# Designing an antibody against a DUF3168 protein

The target is a DUF3168 domain-containing protein from Gammaproteobacteria. Its binding site spans two helical stretches and adjoining loops.

Target sequence: MSYEAQLHALLAPLLQGRLYPDVPPEPVIYPCAVYQQMGGQSVWFNEGSTPEQKHARVQLTVWADSRAQANTLIREIEDQVCAGLPTAESFGAAIAVHEPLLHKYGARLDFGLWYVDP

Starting antibody Fv: VH: QVQLVQSGAEVKKPGSSVKVSCKASGGSISGRSNMISWVRQAPGQGLEWMGGIIPSLGTPNYAQKFQGRVTITADESTSTAYMELSSLRSEDTAVYYCARNPHMRWFDVWGQGTTVTVSS VL: DIQMTQSPSSVSTSVGDRVTITCRASQDIYNFLAWYQQKPGKAPKLLIYDASTLQSGVPSRFSGSGSGTDFTLTISTLQPEDFATYYCQQYFGLSWTFGGGTKVDIK

Computed backbone of the complex, before any changes:
Amino acid sequence: MSYEAQLHALLAPLLQGRLYPDVPPEPVIYPCAVYQQMGGQSVWFNEGSTPEQKHARVQLTVWADSRAQANTLIREIEDQVCAGLPTAESFGAAIAVHEPLLHKYGARLDFGLWYVDP
Amino acid sequence: QVQLVQSGAEVKKPGSSVKVSCKASGGSISGRSNMISWVRQAPGQGLEWMGGIIPSLGTPNYAQKFQGRVTITADESTSTAYMELSSLRSEDTAVYYCARNPHMRWFDVWGQGTTVTVSS
Amino acid sequence: DIQMTQSPSSVSTSVGDRVTITCRASQDIYNFLAWYQQKPGKAPKLLIYDASTLQSGVPSRFSGSGSGTDFTLTISTLQPEDFATYYCQQYFGLSWTFGGGTKVDIK
């Protein structure tokens, strides 16, 4: 299962399906979340002995109508990822992002996710 | 030991609405990523998921079939979830269950059911 | 919403028999499938989650298998208390849809 499929399975209900790679479709409906792979690595085993495992560093950002809503969502997302993916890593505390021209509030967290390519 | 206790049976006329309550005892409905769902079963028929709510977020998810007729809410202070179904028809006659699905997955705790009868 | 097609709709069988029930999902749901038992007048009871994991307190005669779109519940040696209706349920994505049910009756 790809890391994208894992994130959608775990998180879509928190956002009523508004979870997107990179950018949300227009018109944007809030709250929503976007994710982007920032890096990762493949772990290779002895030739022909085990399936390749991959590691992705994924940045997830929620955008919401208030700071409180953004903070609640990012905490629920972290809880859901950690509960649903025991090998997942959460990197640091969520950071606040604000978009003044749109009057939207962001919260951002990075995850380390282990997966096997289909 | 969470138990879900539902409000009592109701008899309703077509065109009216019904609101069923579901109170958690021995615990709270408000655990992170916990969802409280509503599932109905018409006489002699199978189980049908209607929708659910994550109480900490207050935002519900609805089955496509019930979008526009069902409203699901939660009151964290009383550990109670509610389901309201409007524009009732005779085919809405069913037993309505609330159920807890932790981390938005399978239903591990069920209420006793509430019979709603819609007749003219 | 993801459609769950359950078969057979009913089976007449005897104590000691092996019973096999199948579910098919309209799309890949990986292993996000649960099985429930329901007796008349009662709420459903969870038997199996994540396609194959037995819930605590469920007898080992129950087993689940499959992934992707095709899933099976097996009762290896039917007991008198196993006459009931069985449902599959998927929890992938935005809906929590059930199969149509399989009634297991005494022959």

The helical stretches run from Ala5 to Leu15 and from Thr72 to Gly84, while loops supply Met1, Gln16 and Gly17. Target residues have no prefix; antibody residues carry H: (heavy) or L: (light) and are numbered sequentially along each chain. Every structure and binding effect here is computed rather than measured.

## Round 1

The starting design is the current lead. H:Leu57 rests against Leu14, Thr72, Leu73 and Glu76, and H:His103 hydrogen-bonds to Gln80. L:Phe92 touches Ala9, while L:Leu94 covers Ala12, Pro13, Gln16 and Gly17. What does H:Leu57Gly + H:His103Tyr + L:Phe92Tyr + L:Leu94Ile do?

Prediction: The modelled interaction gets much weaker, with no reliable pose. Glycine removes a side chain bridging both helices, a plausible cause, though none of the substitutions is isolated.

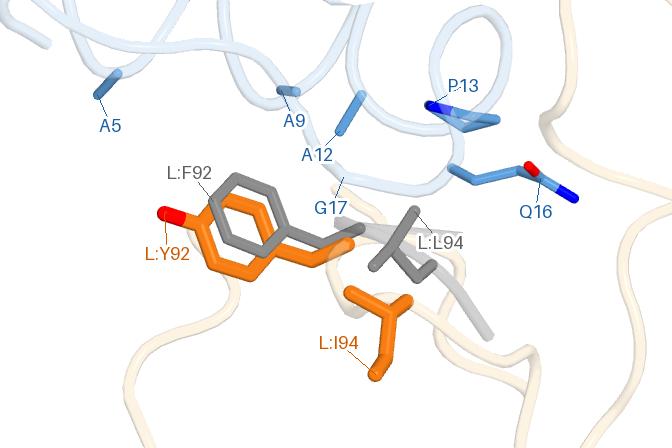
L:Phe92Tyr + L:Leu94Ile overlaid on the lead's pose, with old side chains gray, new ones orange, and target residues including Ala9, Pro13 and Gln16 blue. Each close-up shows one of several predicted models, with close polar atoms joined by dashes; some don't hold up in repeat predictions, and the text doesn't count them.

## Round 2

H:Leu57 bridges the helices, L:Phe92 and L:Leu94 lie along the first, and the H:Pro60 backbone hydrogen-bonds to Gln16. How does H:Leu57His + H:Pro60Phe + L:Phe92Ala + L:Leu94Gly fare?

Prediction: It greatly underperforms in silico and cannot be placed confidently. Making three hydrophobic contact residues smaller or more polar probably sacrifices packing.

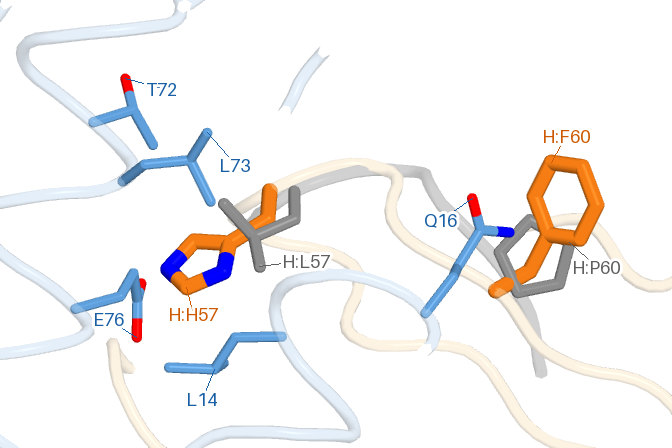
H:Leu57His + H:Pro60Phe overlaid on the lead's pose near Leu14, Gln16 and Glu76.

## Round 3

H:Gly31 has no steady target contact, H:Pro60 bonds to Gln16, and L:Leu94 reaches from Ala12 to Gly17. What follows from H:Gly31Val + H:Pro60Glu + L:Leu94Asn?

Prediction: The set is predicted to improve binding and becomes the current lead. H:Val31 still lacks a steady contact, H:Glu60 keeps the backbone bond, and L:Asn94 touches only Ala12 and Pro13. Elsewhere, H:Ile54 gains Pro13 and L:Phe92 gains His8. Asparagine may suit the helix end better than leucine, but the contacts do not single out a cause.

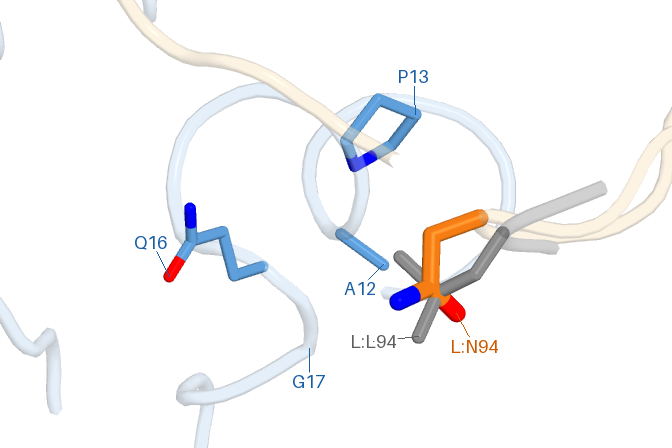
L:Leu94Asn with Ala12, Pro13, Gln16 and Gly17.

## Round 4

H:His103 bonds to Gln80 through both backbone and side chain, L:Tyr30 touches Met1 and Ala5, and L:Asn94 meets Ala12 and Pro13. Does H:His103Tyr + L:Tyr30Ile + L:Asn94Leu help or hurt?

Prediction: It is expected to hurt. H:Tyr103 lies against Asp79, Gln80 and Ala83 but lacks the side-chain bond. L:Ile30 touches Met1 and Gln6, L:Leu94 regains Gln16, and H:Leu57 loses Leu14. The lost contacts may outweigh the added packing.

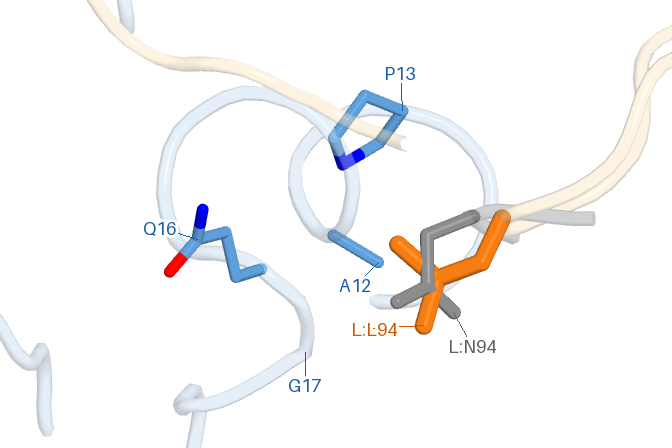
L:Asn94Leu with Ala12, Pro13, Gln16 and Gly17.

## Round 5

H:Ile54 sits against Pro13 and Leu14, L:Tyr30 touches Met1 and Ala5, and L:Gly93 skims the first helix. What happens with H:Ile54Met + L:Tyr30Val + L:Gly93Ser?

Prediction: The set is predicted to impair binding severely, leaving no dependable pose. Even serine's small side chain may crowd the helix where glycine fitted.

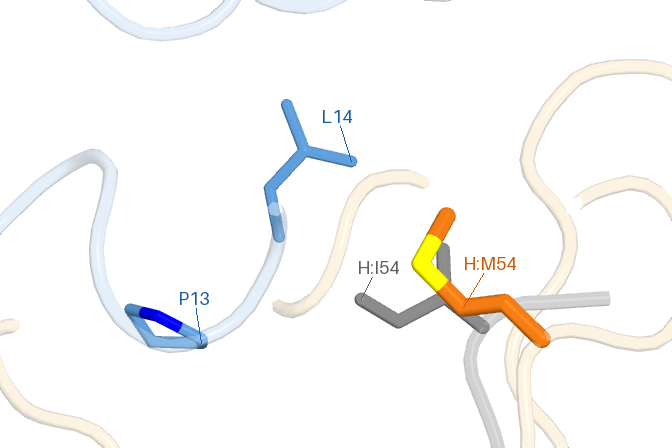
H:Ile54Met with Pro13 and Leu14.

## Round 6

H:Pro102 makes no steady contact, whereas H:Met104 touches Pro13, Leu14 and Gln80. L:Tyr30 meets Met1 and Ala5, and L:Trp96 rests on Pro13. How does H:Pro102Asp + H:Met104Val + L:Tyr30Ile + L:Trp96Arg compare?

Prediction: It outperforms the current lead in silico, and all four substitutions carry forward. H:Val104 keeps only Pro13, L:Ile30 keeps Met1, and L:Arg96 merely grazes Pro13. H:Ser33 gains a hydrogen bond to Asp79, H:Thr59 settles against Leu14 and H:Asn61 against Pro13, although H:His103 loses its side-chain bond. Less bulk around Pro13 may let the heavy-chain loops seat better.

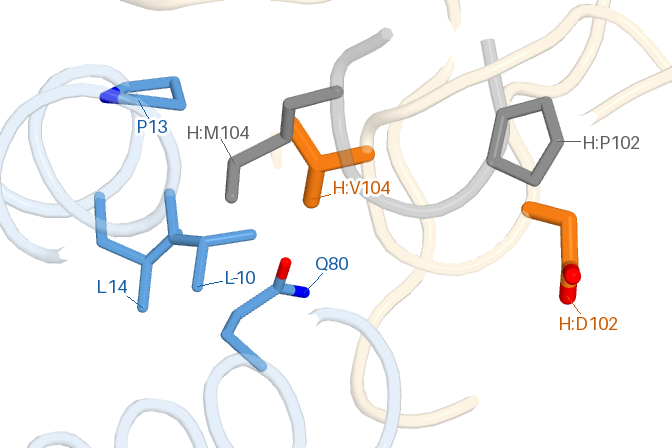
H:Met104Val + H:Pro102Asp with Leu10, Pro13, Leu14 and Gln80.

## Round 7

H:Leu57 spans both helices, H:Asn61 hydrogen-bonds to the Pro13 backbone, and L:Asp28 touches Met1. What is the effect of H:Leu57His + H:Asn61Ile + L:Asp28Ile?

Prediction: The modelled interaction gets far weaker, and its geometry is uncertain. Polar histidine may fit poorly against Leu14 and Leu73, and isoleucine's side chain cannot supply asparagine's hydrogen bond.

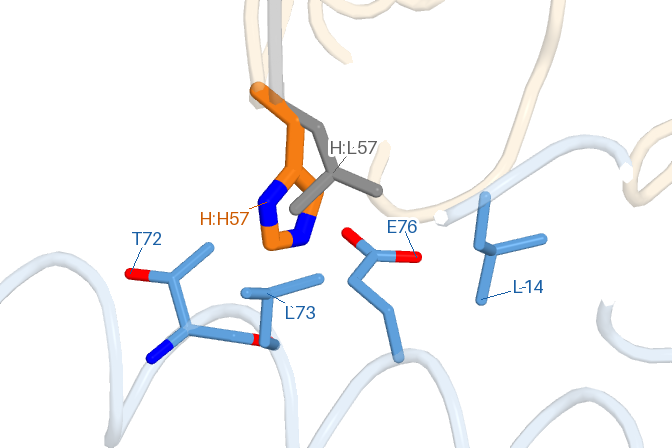
H:Leu57His overlaid on the lead's pose near Leu14, Thr72, Leu73 and Glu76.

## Round 8

H:Arg32 forms a salt bridge with Asp79, H:Thr59 bonds to the Leu14 backbone, and L:Phe92 covers Met1 and Ala9. What comes of H:Arg32Tyr + H:Thr59Glu + L:Phe92Val?

Prediction: It underperforms badly in silico and adopts a different pose. H:Tyr32 meets His8 and Pro21, H:Glu59 bonds to Ser2 and touches Pro118, and L:Val92 has no steady partner. Losing a positive charge and adding a negative one may disfavor the original, partly acidic site.

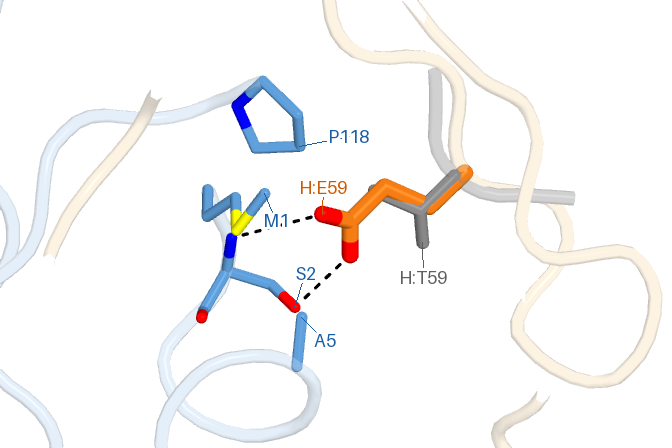
H:Thr59Glu near Met1, Ser2, Ala5 and Pro118, with the earlier binder superimposed.

## Round 9

H:Arg32 pairs with Asp79, H:Ser33 hydrogen-bonds to Glu76 and Asp79, and H:Ser56 bonds to Glu76. How does H:Arg32Met + H:Ser33Gln + H:Ser56Lys perform?

Prediction: It is expected to hurt greatly, and no trustworthy pose emerges. Lysine complements the acids in charge, but that apparently cannot replace a salt bridge and two short hydroxyl donors.

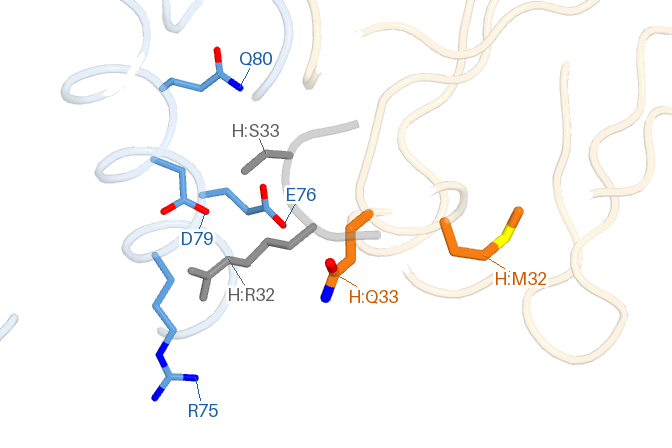
H:Ser33Gln + H:Arg32Met overlaid on the lead's pose near Arg75, Glu76, Asp79 and Gln80.

## Round 10

H:Arg32 pairs with Asp79, and L:Asp28 touches Met1. H:Asn61 and H:Arg105 bond to the backbones of Pro13 and Ala83, respectively. What does H:Arg32Pro + H:Asn61Ala + H:Arg105Lys + L:Asp28Pro do?

Prediction: It is predicted to impair binding sharply, with the placement unresolved. Likely costs are the removal of the side chains bonding to Asp79 and Pro13, and loop strain from two prolines.

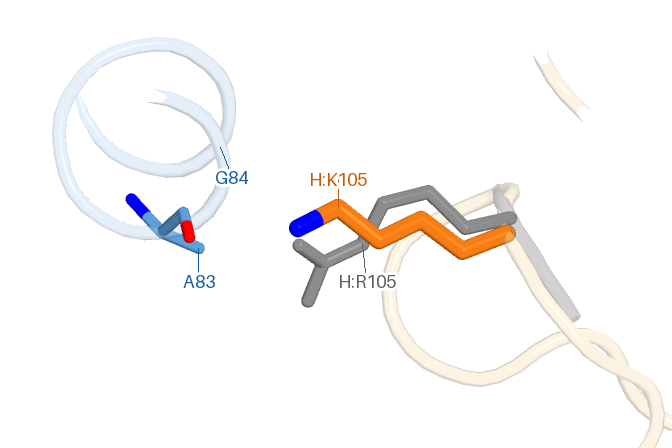
H:Arg105Lys overlaid on the lead's pose near Ala83 and Gly84.

## Round 11

H:Arg32, H:Asn61 and H:Arg105 still hold Asp79, Pro13 and Ala83, while L:Phe92 covers Met1 and Ala9. What about H:Arg32Lys + H:Asn61Val + H:Arg105Leu + L:Phe92Met?

Prediction: The modelled interaction gets much weaker, without a convincing pose. Lysine retains its position's charge, but valine and leucine side chains cannot hydrogen-bond to the target backbone, which may explain the decline.

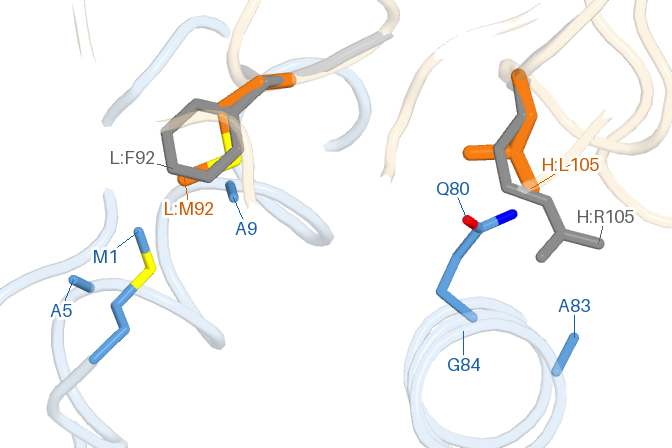
L:Phe92Met + H:Arg105Leu overlaid on the lead's pose near Met1, Ala9 and Ala83.

## Round 12

H:Ser56 bonds to Glu76, and the H:His103 backbone to Gln80. H:Val104 touches Pro13, and L:Asn94 touches Ala12. How does H:Ser56Tyr + H:His103Tyr + H:Val104Pro + L:Asn94Ala fare?

Prediction: It underperforms in silico. H:Tyr56 lies against Thr72 and Glu76 without the hydrogen bond, while the other new residues keep their partners. H:Ser33 loses its Asp79 bond and H:Leu57 loses Thr72, suggesting that added bulk disturbs the fit around the acids.

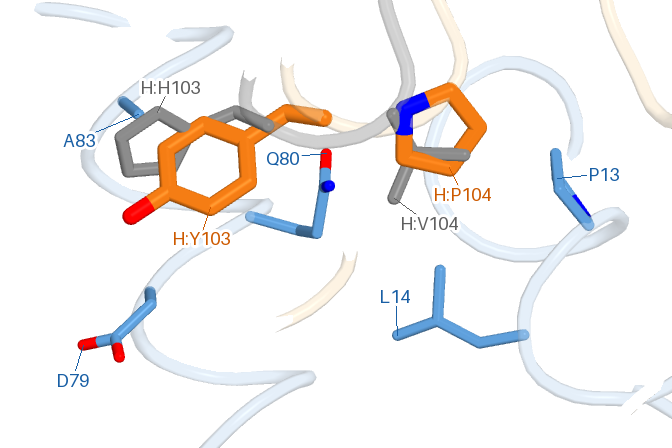
H:His103Tyr + H:Val104Pro with Pro13, Gln80 and Ala83.

## Round 13

H:Arg105 bonds to Ala83, L:Gly93 shares a backbone-to-backbone hydrogen bond with Ala9, and L:Arg96 brushes Pro13. What follows from H:Arg105Tyr + L:Gly93Tyr + L:Arg96Gly?

Prediction: The combination is expected to hurt severely and yields no reliable arrangement. Replacing glycine with a ring may block the close approach to Ala9, and losing the arginines could also contribute.

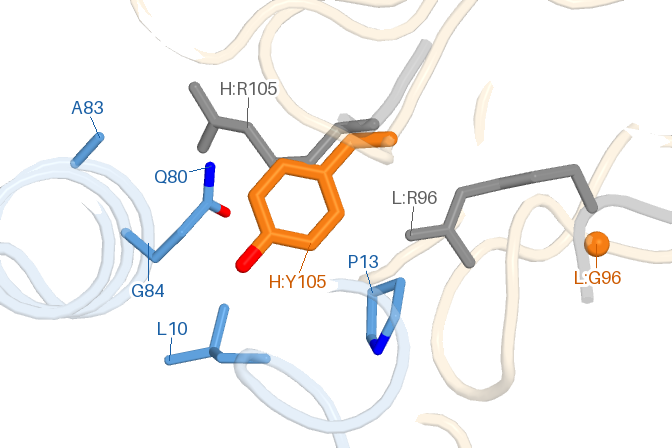
H:Arg105Tyr + L:Arg96Gly overlaid on the lead's pose near Leu10, Pro13 and Ala83.

## Round 14

H:Ser33 bonds to Glu76 and Asp79, and H:Arg105 to Ala83. H:Ile54 touches Leu14, and L:Ile30 touches Met1. Does H:Ser33Gly + H:Ile54Leu + H:Arg105Leu + L:Ile30Val help or hurt?

Prediction: The modelled interaction gets weaker. H:Gly33 offers only backbone bonds, to Glu76 and Gln80. H:Leu54 adds Pro13, L:Val30 keeps Met1, and H:Leu105 touches Ala83 and Gly84 without hydrogen-bonding. H:His103 also loses its Gln80 bond. The extra packing seems insufficient to repay the lost polar contacts.

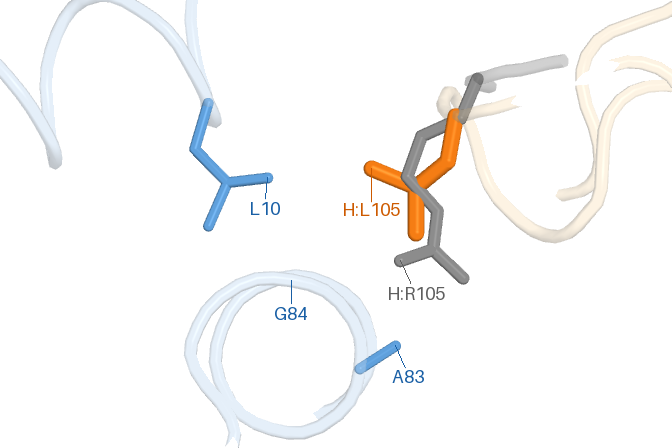
H:Arg105Leu with Leu10, Ala83 and Gly84.

## Round 15

H:Ser56 bonds to Glu76, L:Phe92 covers Met1 and Ala9, and L:Gly93 bonds to the Ala9 backbone. What happens with H:Ser56Glu + L:Phe92Asp + L:Gly93Val?

Prediction: It is predicted to impair binding greatly, and the pose is uncertain. Glutamate may repel Glu76, aspartate probably suits the nonpolar patch poorly, and valine could crowd Ala9.

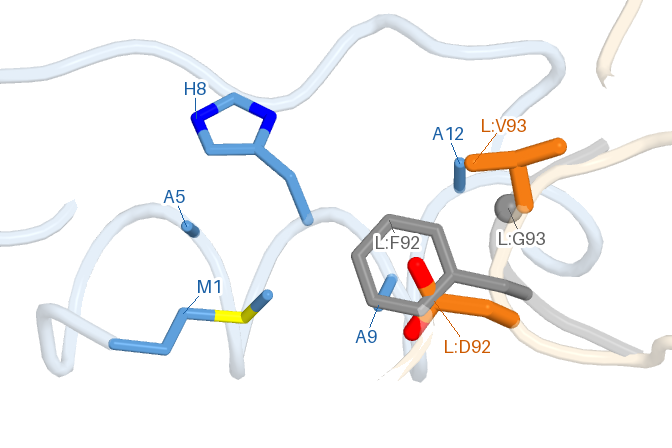
L:Phe92Asp + L:Gly93Val overlaid on the lead's pose near Met1, His8, Ala9 and Ala12.

## The resulting design

The best design comes from round 6 and far outperforms the start in silico, with a confidently modelled interface. It carries H:Gly31Val + H:Pro60Glu + H:Pro102Asp + H:Met104Val + L:Tyr30Ile + L:Leu94Asn + L:Trp96Arg.

Final sequence: VH: QVQLVQSGAEVKKPGSSVKVSCKASGGSISVRSNMISWVRQAPGQGLEWMGGIIPSLGTENYAQKFQGRVTITADESTSTAYMELSSLRSEDTAVYYCARNDHVRWFDVWGQGTTVTVSS VL: DIQMTQSPSSVSTSVGDRVTITCRASQDIINFLAWYQQKPGKAPKLLIYDASTLQSGVPSRFSGSGSGTDFTLTISTLQPEDFATYYCQQYFGNSRTFGGGTKVDIK

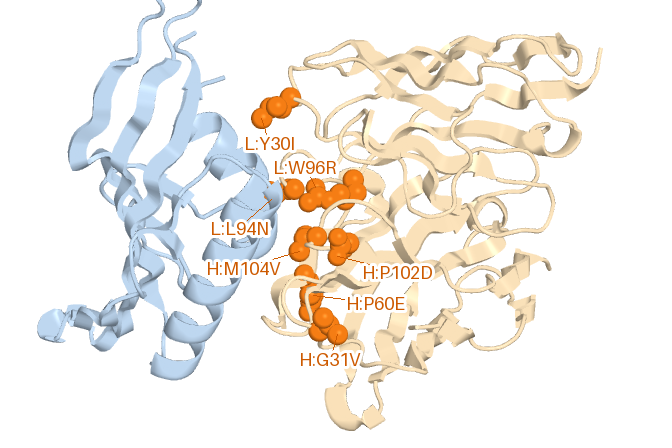
The final complex, with the target pale blue, the binder pale orange and side chains that differ from the start as orange spheres.

## What this target wants

Substitutions always came in groups, so preferences at single positions are inferences.

The predictions favor a positive charge and small hydrogen-bond donors facing Glu76 and Asp79, supplied by H:Arg32, H:Ser33 and H:Ser56. They favor aliphatic side chains on Leu14, from H:Ile54 and H:Leu57, and the nonpolar ring of L:Phe92 over Met1 and Ala9. H:Thr59, H:Asn61 and H:Arg105 provide polar groups for the target backbone, while the backbones of H:His103 and L:Gly93 bond to Gln80 and Ala9.

Near Pro13, the favored combinations include compact H:Val104 and polar L:Asn94, so more hydrophobic bulk is not automatically better. The predictions argue against trading hydrogen bonds for packing, placing an acid beside Glu76, removing the H:Leu57 bridge, or adding a side chain at L:Gly93.